Student: The starting design is an antibody Fv: VH: EVQLVQSGAEVKKPGASVKVSCKASGYIGLVELFHWVRQAPGQGLEWIGGIELLNGEPKYRQKFQGRVTMTADTSTSTVYMELSSLRSEDTAVYYCARFDFEGNLDHFFLAIDVWGQGTLVTVSS VL: DVQVTQSPSSLSASVGDRVTITCRSSQSILFSNGYTFLSWYLHKPGKAPQLLIYEVSNRASGVPDRFSGSGSGTDFTLTISSLQPEDFATYYCMQFYLIPGTFGQGTKVEIK
Its target is the bacterial Clp protease adapter ClpS: MPGTAPLPTRKKESETDQDARKAPLWKVIFHNDNKTTMNFVIYVLMQFFGHSLERATEIMLDVHKTGQGIAGVYPREVAELKQEQTVSAARGQKFPLVVTIEADE

Predicted structure:
């Protein structure tokens, strides 16, 4: 041995087991308001999140009935991109849609 | 406001085809869903199929699968229904209708509320 | 697919009568968020169908308050509290969760 020589330890390279425990996925969450149109929300859920019309409509109803709806669950970087993409499109239409992300437990 | 104007009445022989048009005027949303419904004499309303214009393949009631084709021309805001291999039982008034996705997240309704005037198709020998 | 059936298929009533039409779906159409895609339409010969009631109990714009809807689960009711001469028509319940849609067979209301 000395398997732990003063050089960079192979232990750090074997930490792939910690990487395999993987970071949690992140929810992208739409929040209710009284100005963003139903048509726009369904459009975004279909085009940016890949949902069918039926599923996009279900998520939109969740936003209305409970105050929020989960648009999708992704690795953090993808969730951030979806959030930014959606907010940018909403503001381009002058809609106040609030989109948040949070870790999926 | 949206209005739907359909093509005029048709008289066809058994075995022919008919293509009915439905032109939407007024605001056209990013997501549009149109349906075709018919009523034969003495019968109730019967759903034929629908077409969603953003990404959609049309969907048809199984009874019509293989005989009906629904298409759209978004540049003219027009949807079409073509019914082939016509039979006398296909004599009916054919309606197009639009599903309402207008309104905001807090105030909306989800229903068909805009209908075309109807197109009479008569199939007789 | 969800099937919806109506009862009765026809009825005769006088002006001023209370009329009740029932609609039964083959399975519950209540979603976990509480929305029910059940609507009622009025249809007269030579006219397009007219929306009366959406989401079980909400009157469409311009619909008189003598029309009301109720129900839950698989059983739904349209009520006309005081029938008027213009109310003779065929009435349809409809389950219409986007695609596919389904109409009941209709109830013809005749005024005697």
């Amino acid at each position: 041995m000395p398997g732990t020589a003063p050089l960079p330890t192979r232990k750090k390279e074997s930490e792939t087991d910690q990487d395999a425990r993987k970071a949690p996925l992140w929810k992208v969450i739409f929040h209710n308001d009284n100005k963003t149109t139903m048509n726009f929300v369904i459009y975004v859920l279909m085009q940016f999140f890949g949902h069918s019309l039926e599923r996009a409509t279900e998520i939109m109803l969740d936003v209305h009935k409970t105050g929020q709806g989960i648009a999708g669950v992704y690795p953090r970087e993808v969730a951030e991109l979806k959030q930014e993409q959606t907010v940018s499109a909403a503001r381009g239409q002058k809609f106040p849609l609030v989109v948040t992300i949070e870790a999926d437990e | 406001e949206v209005q739907l104007v359909q093509s005029g009445a048709e008289v066809k022989k058994p075995g022919a085809s008919v293509k009915v048009s439905c032109k939407a005027s007024g605001y056209i949303g990013l997501v549009e869903l149109f349906h075709w419904v018919r009523q034969a004499p003495g019968q109730g309303l019967e759903w034929i199929g629908g077409i969603e214009l953003l990404n959609g393949e049309p969907k048809y009631r199984q009874k019509f699968q293989g005989r009906v084709t629904m298409t759209a021309d978004t540049s003219t805001s027009t949807v079409y229904m073509e019914l082939s291999s016509l039979r006398s039982e296909d004599t009916a008034v054919y309606y197009c209708a639009r599903f309402d996705f207008e309104g905001n997240l807090d105030h909306f309704f989800l229903a068909i509320d805009v209908w075309g005037q109807g197109t009479l198709v008569t199939v007789s020998s | 697919d969800v099937q919806v059936t109506q009862s009765p298929s026809s009825l005769s009533a006088s002006v001023g009568d209370r009329v009740t039409i029932t609609c039964r779906s083959s399975q519950s159409i209540l979603f976990s968020n509480g929305y029910t895609f059940l609507s009622w339409y009025l249809h007269k010969p030579g006219k397009a169908p007219q929306l009366l009631i959406y989401e079980v109990s909400n009157r469409a714009s311009g619909v008189p308050d003598r029309f009301s809807g109720s129900g839950s689960g698989t059983d739904f009711t349209l009520t006309i509290s005081s029938l008027q001469p213009e109310d003779f028509a065929t009435y349809y319940c409809m389950q219409f969760y986007l695609i596919p849609g389904t109409f009941g067979q209709g109830t013809k209301v005749e005024i005697k």
How does the design sit?

Tutor: All the complexes here are computer models, and the binding outcomes are predicted from them, not measured. With each chain numbered sequentially, heavy-chain L105 in CDR-H3 nestles among target N32, T36, V41 and M60, its backbone hydrogen-bonding to target T36 and H64. Heavy-chain L30, V31 and L54 lie along the target helix around Y43. The light chain meets the target's helical stretch from L53 to D62.

Student: What happens with heavy-chain G29→Y, N55→T, L105→Y and F108→Y?

Tutor: This trial ranks far below the start, which remains the parent, our running best. No reliable pose emerges. The tyrosines at heavy-chain 105 and 108 may fit poorly where hydrophobic side chains meet target M60, but that is an inference.

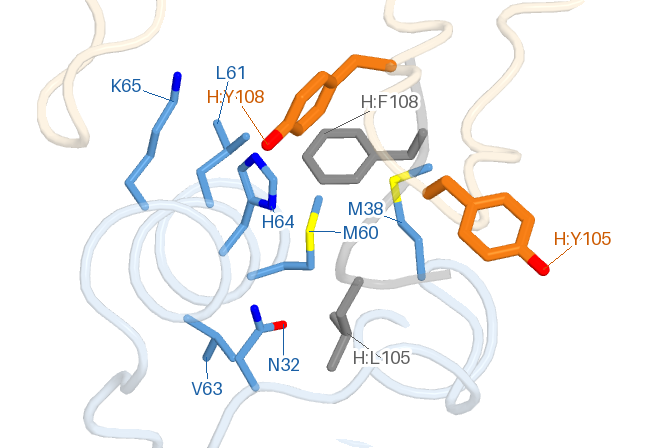
Heavy-chain L105→Y and F108→Y are overlaid on the parent's pose near target M38, M60 and H64, with old side chains gray, new ones orange and target residues blue. The close-ups each come from a single predicted structure, whose polar contacts are dashed; the description keeps to bonds found in a majority of the models.

Student: And heavy-chain E52→M, K59→N and D106→Q?

Tutor: They are expected to reduce affinity sharply. In the parent, heavy-chain E52 rests on target L53, heavy-chain D106 on target N34, and heavy-chain K59 grazes target E54. The variant cannot be placed confidently, so the cause stays open.

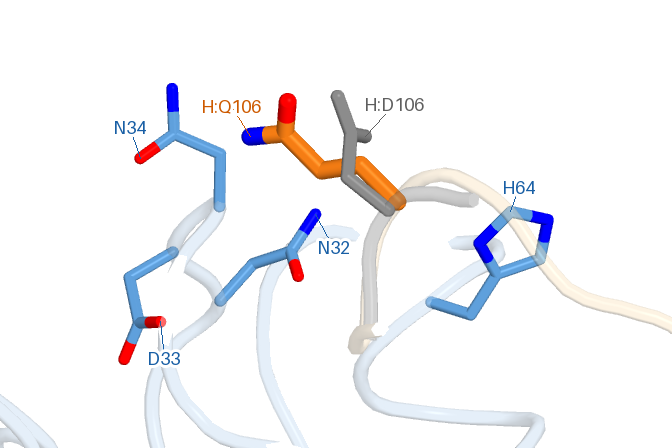
Heavy-chain D106→Q is shown with target N32, D33, N34 and H64.

Student: How about heavy-chain L30→Y and G103→K with light-chain Y97→S?

Tutor: That ranks lower. Heavy-chain Y30 adds a hydrogen bond to target Q93, but heavy-chain K103 loses glycine's backbone bond to target M38. Light-chain S97, much shorter than tyrosine, gives up the bonds to target E54 and E58. The losses plausibly outweigh the gain.

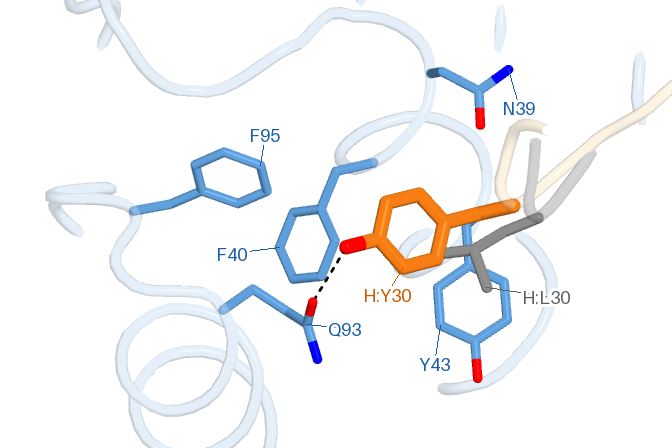
Heavy-chain L30→Y appears beside target F40, Y43 and Q93.

Student: What about heavy-chain G103→L and L105→F with light-chain F37→W?

Tutor: The design ranks much lower, and its pose shifts. Heavy-chain F105 finds no lasting contact, and heavy-chain L103 touches target M38 without the backbone bond. Light-chain 37 still meets target L61. Added bulk may push the CDR-H3 tip out of place.

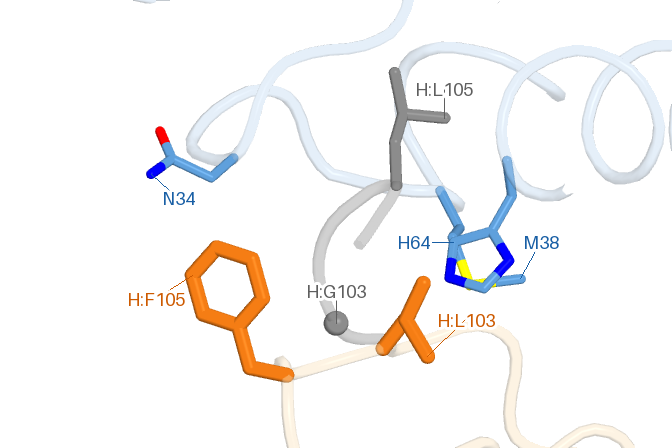
Heavy-chain L105→F and G103→L are shown near target N34, M38 and H64, with the parent overlaid on the variant's pose.

Student: And heavy-chain V31→S and L54→I with light-chain E55→D and I99→Y?

Tutor: A large drop in affinity is expected, with no dependable pose. Serine may forfeit heavy-chain V31's hydrophobic fit against target I42, Y43 and M46, while heavy-chain 54 changes shape against the same helix. Neither light-chain position has much contact in the parent.

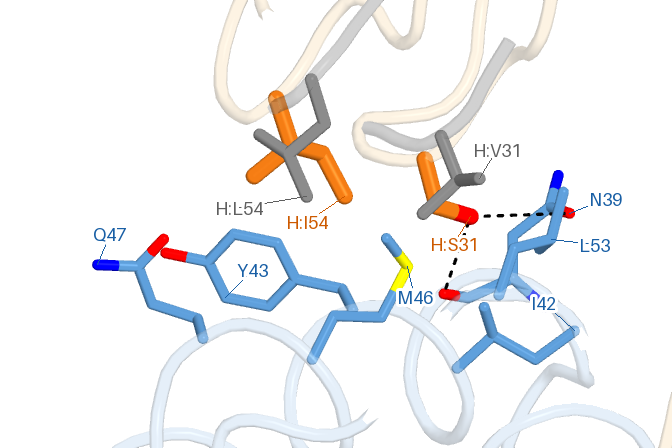
Heavy-chain V31→S and L54→I are drawn with target I42, Y43, M46 and Q47.

Student: What do heavy-chain N55→R and N104→Y with light-chain L98→F do?

Tutor: They leave the ranking about level, so the parent stays. Heavy-chain R55 reaches the backbone of target M46 and H51. Heavy-chain Y104 trades a bond to target N34 for contact with target T37, and light-chain F98 lets go of target L53, E54 and T57. Gains and losses seem to cancel.

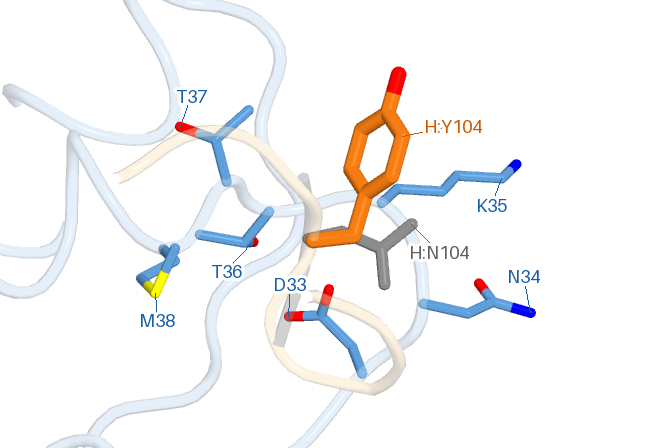
Heavy-chain N104→Y is shown beside target N34, K35 and T37.

Student: And heavy-chain K59→V, D100→I and L105→Y?

Tutor: This ranks far lower, without a trustworthy pose. Heavy-chain K59 and D100 only brush the target in the parent, so replacing the well-surrounded leucine with tyrosine is the likeliest cause, though it is not isolated.

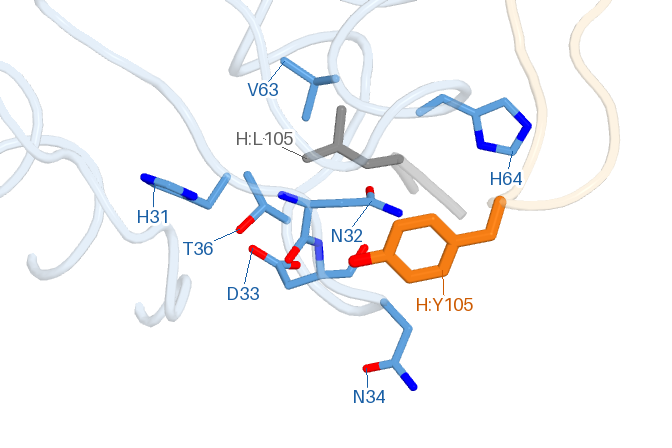
Heavy-chain L105→Y is overlaid on the parent's pose among target N32, T36, V63 and H64.

Student: What comes of heavy-chain F101→S, E102→H and N104→D with light-chain Y97→A?

Tutor: Together they are expected to reduce affinity greatly, and the variant's placement is uncertain. Two aromatic rings disappear: heavy-chain F101, which lies against target I42 and L53 in the parent, and light-chain Y97, which bonds to target E54 and E58. Serine and alanine are probably too short to do either job.

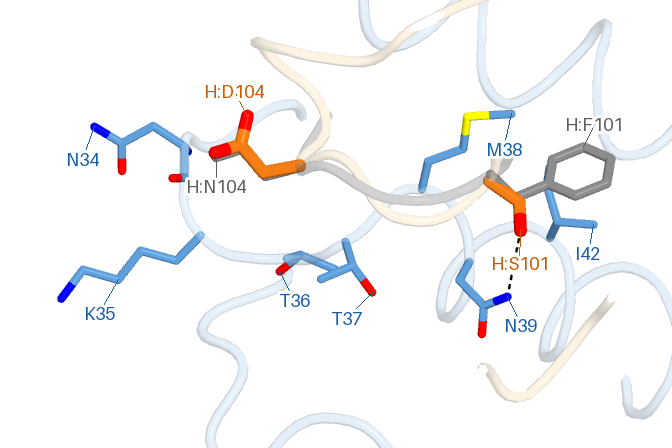
Heavy-chain N104→D and F101→S appear with target N34, K35, M38 and I42.

Student: How about heavy-chain L30→F, L105→I and F108→P with light-chain N33→A?

Tutor: These swaps are expected to enhance affinity, and all four enter the new parent. Heavy-chain I105 keeps leucine's backbone bonds and exchanges packing against target M60 for V63 and H64. Heavy-chain P108 retains target M38 and H64 but releases M60 and L61. Between them, heavy-chain D106 gains backbone bonds to target N32 and H64, perhaps because proline helps shape the loop. Heavy-chain F30 additionally reaches target Q93, while light-chain A33 trades a bond to target D62 for contact with target K65. No single swap can take the credit.

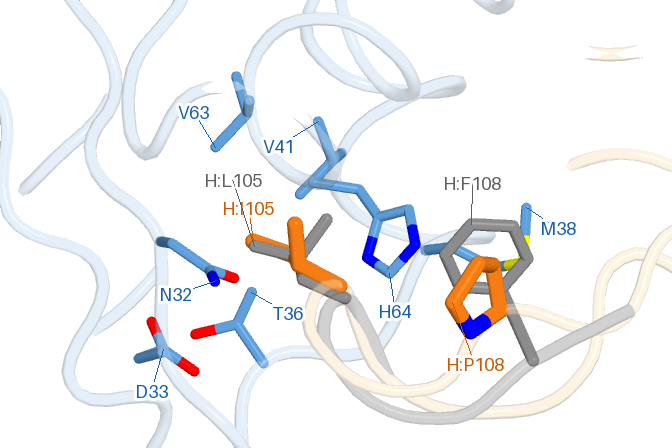
Heavy-chain L105→I and F108→P are shown among target N32, M38, V41, V63 and H64.

Student: On that parent, what do heavy-chain G103→N, I105→Y, D106→T and L110→Q do?

Tutor: The trial ranks far lower. Heavy-chain Y105 rests only on target T37, outside the pocket that isoleucine fills. Heavy-chain N103 and T106 lose the hydrogen bonds their positions make to target M38, N32, D33 and H64, and polar heavy-chain Q110 gives up leucine's hold on target M38 and L61. The whole loop tip seems unseated, possibly because a ring does not fit the pocket.

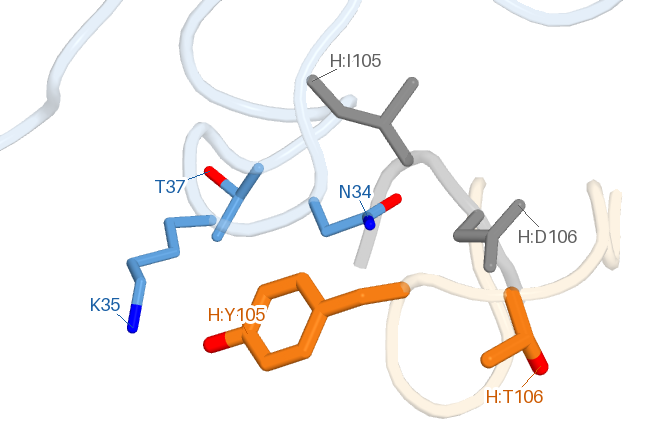
Heavy-chain I105→Y and D106→T are drawn near target N34, K35 and T37, with the parent overlaid on the variant's pose.

Student: And heavy-chain E102→L, N104→S and H107→N?

Tutor: That design ranks higher and becomes the parent, with all three swaps. Heavy-chain S104 stays against target N34 and K35, though without asparagine's hydrogen bond. Heavy-chain 102 and 107 merely graze target M38 and H64, before and after. Nearby, heavy-chain F101 picks up target M38, and heavy-chain I105 gains target D33 and M38 while easing off T36, V63 and H64. The loop may settle differently, but the swapped residues' own contacts do not explain the gain.

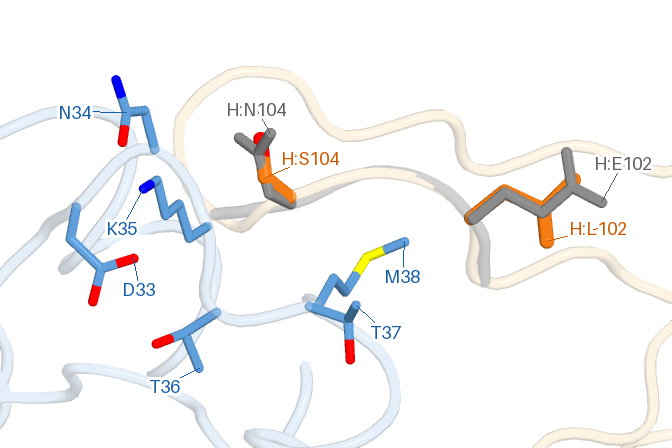
Heavy-chain N104→S and E102→L appear beside target N34, K35 and M38.

Student: What about heavy-chain G29→K, L102→D, I105→H and D106→T?

Tutor: Affinity is expected to fall steeply. Heavy-chain K29 now meets target N39, and heavy-chain D102 bonds to the backbone of target M38 and N39. However, heavy-chain H105 and T106 only skim the surface, and heavy-chain G103 loses its bond to target M38. Histidine's polar ring probably suits the pocket around target V41 and M60 poorly, and the new contacts outside it do not appear to compensate.

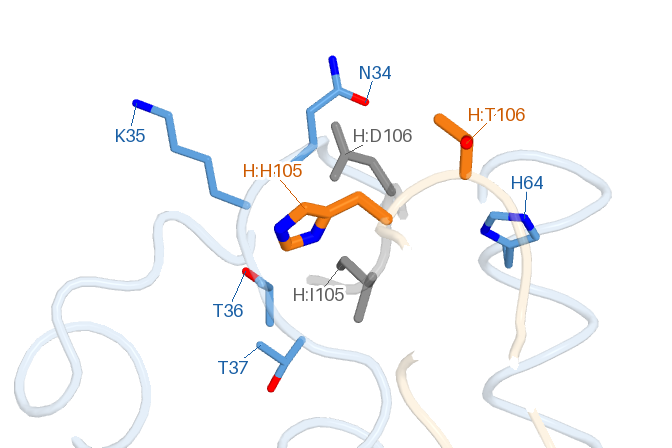
Heavy-chain I105→H and D106→T are shown near target N34, T36, T37 and H64, with the parent overlaid on the variant's pose.

Student: How do heavy-chain E52→D, S104→N and F109→Y with light-chain Y97→I fare?

Tutor: They rank much lower than the parent. Heavy-chain N104 recovers its bond to target N34, and heavy-chain 109 still hardly meets target M38. The shorter heavy-chain D52 no longer reaches target L53. Light-chain I97, lacking tyrosine's length and hydroxyl, loses the bonds that this parent makes to target L53, E54 and T57. These losses along one target helix are the likelier cause.

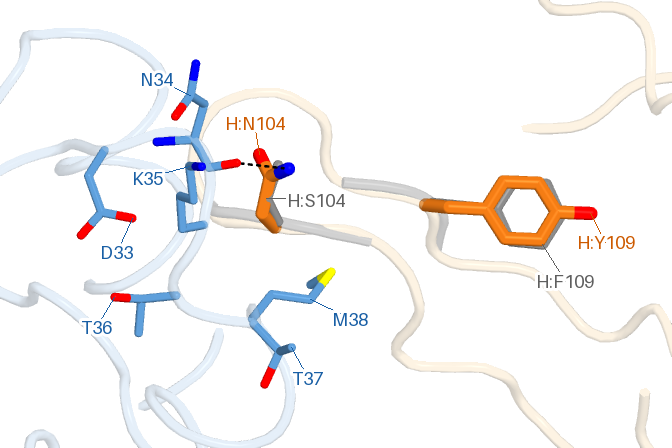
Heavy-chain S104→N and F109→Y are drawn with target N34, K35 and M38.

Student: And heavy-chain L54→F and N107→D with light-chain F37→W?

Tutor: Expected affinity is essentially unchanged, and the parent is kept. Heavy-chain F54 loses leucine's contacts with target Y43, M46 and Q47, while light-chain W37 gains target T57 and heavy-chain L110 gains target M60. Heavy-chain 107 remains at the fringe of target H64. Either the changes offset each other, or the contacts at heavy-chain 54 matter less than they appear to.

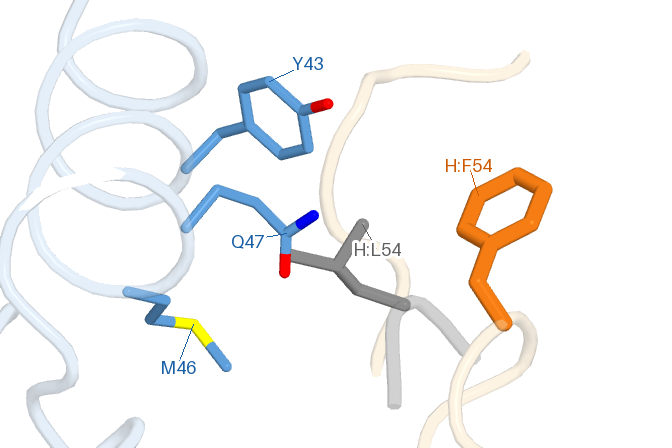
Heavy-chain L54→F is shown with target Y43, M46 and Q47.

Student: What happens with heavy-chain S104→H and light-chain S32→W, Y97→T and I99→N?

Tutor: The combination is expected to reduce affinity severely. Heavy-chain H104 spreads over target N34 through T37, and light-chain W32 adds packing and hydrogen bonds around target E58, L61 and D62. Yet light-chain T97 and N99 make no lasting contact. Since light-chain I99 only brushes the target in the parent, the missing tyrosine is the stronger suspect, although the bulkier newcomers could carry their own cost.

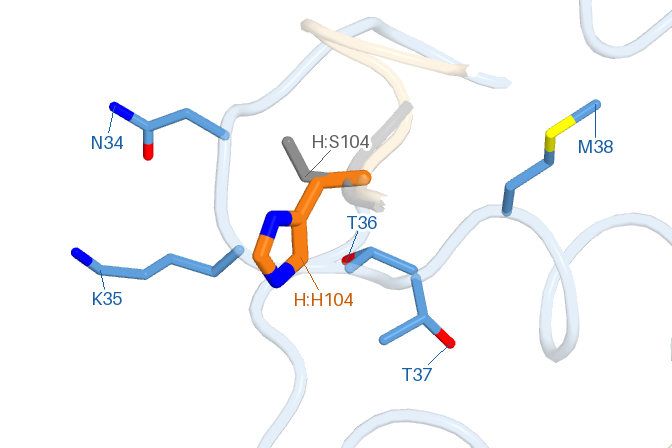
Heavy-chain S104→H appears beside target N34, K35, T36 and T37.

Student: And heavy-chain D106→I, P108→Y and L110→I?

Tutor: This trial ranks far below the parent. Heavy-chain I106 lies against target N32, D33 and N34 and bonds to target H64, but loses the backbone bonds to target N32 and D33. Heavy-chain Y108 and I110 keep the same partners as before. A hydrophobic side chain may suit that polar target loop poorly, or CDR-H3 may miss proline's stiffness, but the contacts alone do not account for so large a drop.

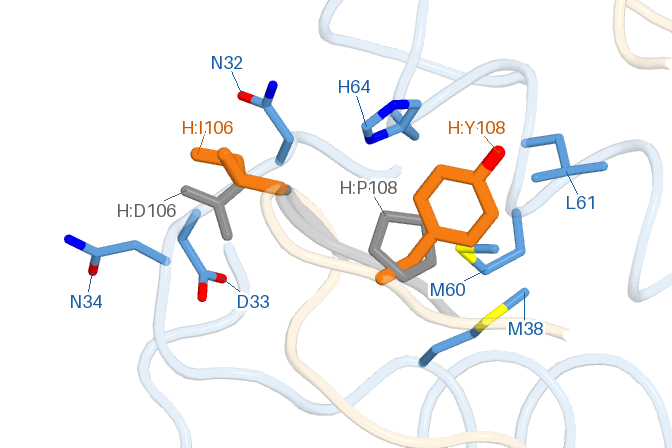
Heavy-chain D106→I and P108→Y are shown with target N32, D33, N34, M38 and H64.

Student: Which design is best overall?

Tutor: The current parent, which ranks far higher than the start and has a confidently predicted interface. It carries heavy-chain L30→F, E102→L, N104→S, L105→I, H107→N and F108→P, plus light-chain N33→A. Its sequence is: VH: EVQLVQSGAEVKKPGASVKVSCKASGYIGFVELFHWVRQAPGQGLEWIGGIELLNGEPKYRQKFQGRVTMTADTSTSTVYMELSSLRSEDTAVYYCARFDFLGSIDNPFLAIDVWGQGTLVTVSS VL: DVQVTQSPSSLSASVGDRVTITCRSSQSILFSAGYTFLSWYLHKPGKAPQLLIYEVSNRASGVPDRFSGSGSGTDFTLTISSLQPEDFATYYCMQFYLIPGTFGQGTKVEIK

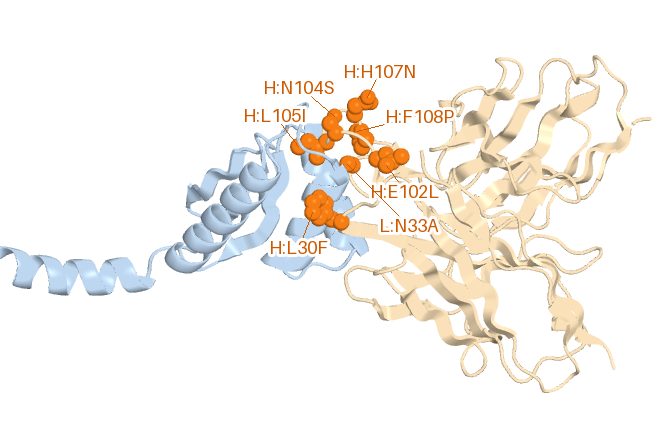
The whole final complex is shown with the target pale blue, the binder pale orange and the side chains that differ from the start as orange spheres.

Student: So what does this target want from a binder?

Tutor: The predictions favor a CDR-H3 tip that seats an aliphatic side chain, isoleucine or leucine, at heavy-chain 105, in the pocket around target N32, V41 and M60. Backbone bonds from that residue and from heavy-chain G103 and D106 hold the tip, with heavy-chain P108 against target M38 and H64. Hydrophobic side chains at heavy-chain 30, 31 and 101 cover the target helix around I42 and Y43, while light-chain Y97 supplies a ring and hydrogen bonds near target E54 and T57.

Heavy-chain 104 and 107 look more tolerant. The swaps to avoid are those that put a ring at heavy-chain 105, enlarge heavy-chain G103, or replace heavy-chain D106 or light-chain Y97. Every trial containing one ranks lower, even when it adds contacts elsewhere, though the swaps always come in groups, so each rule remains an inference.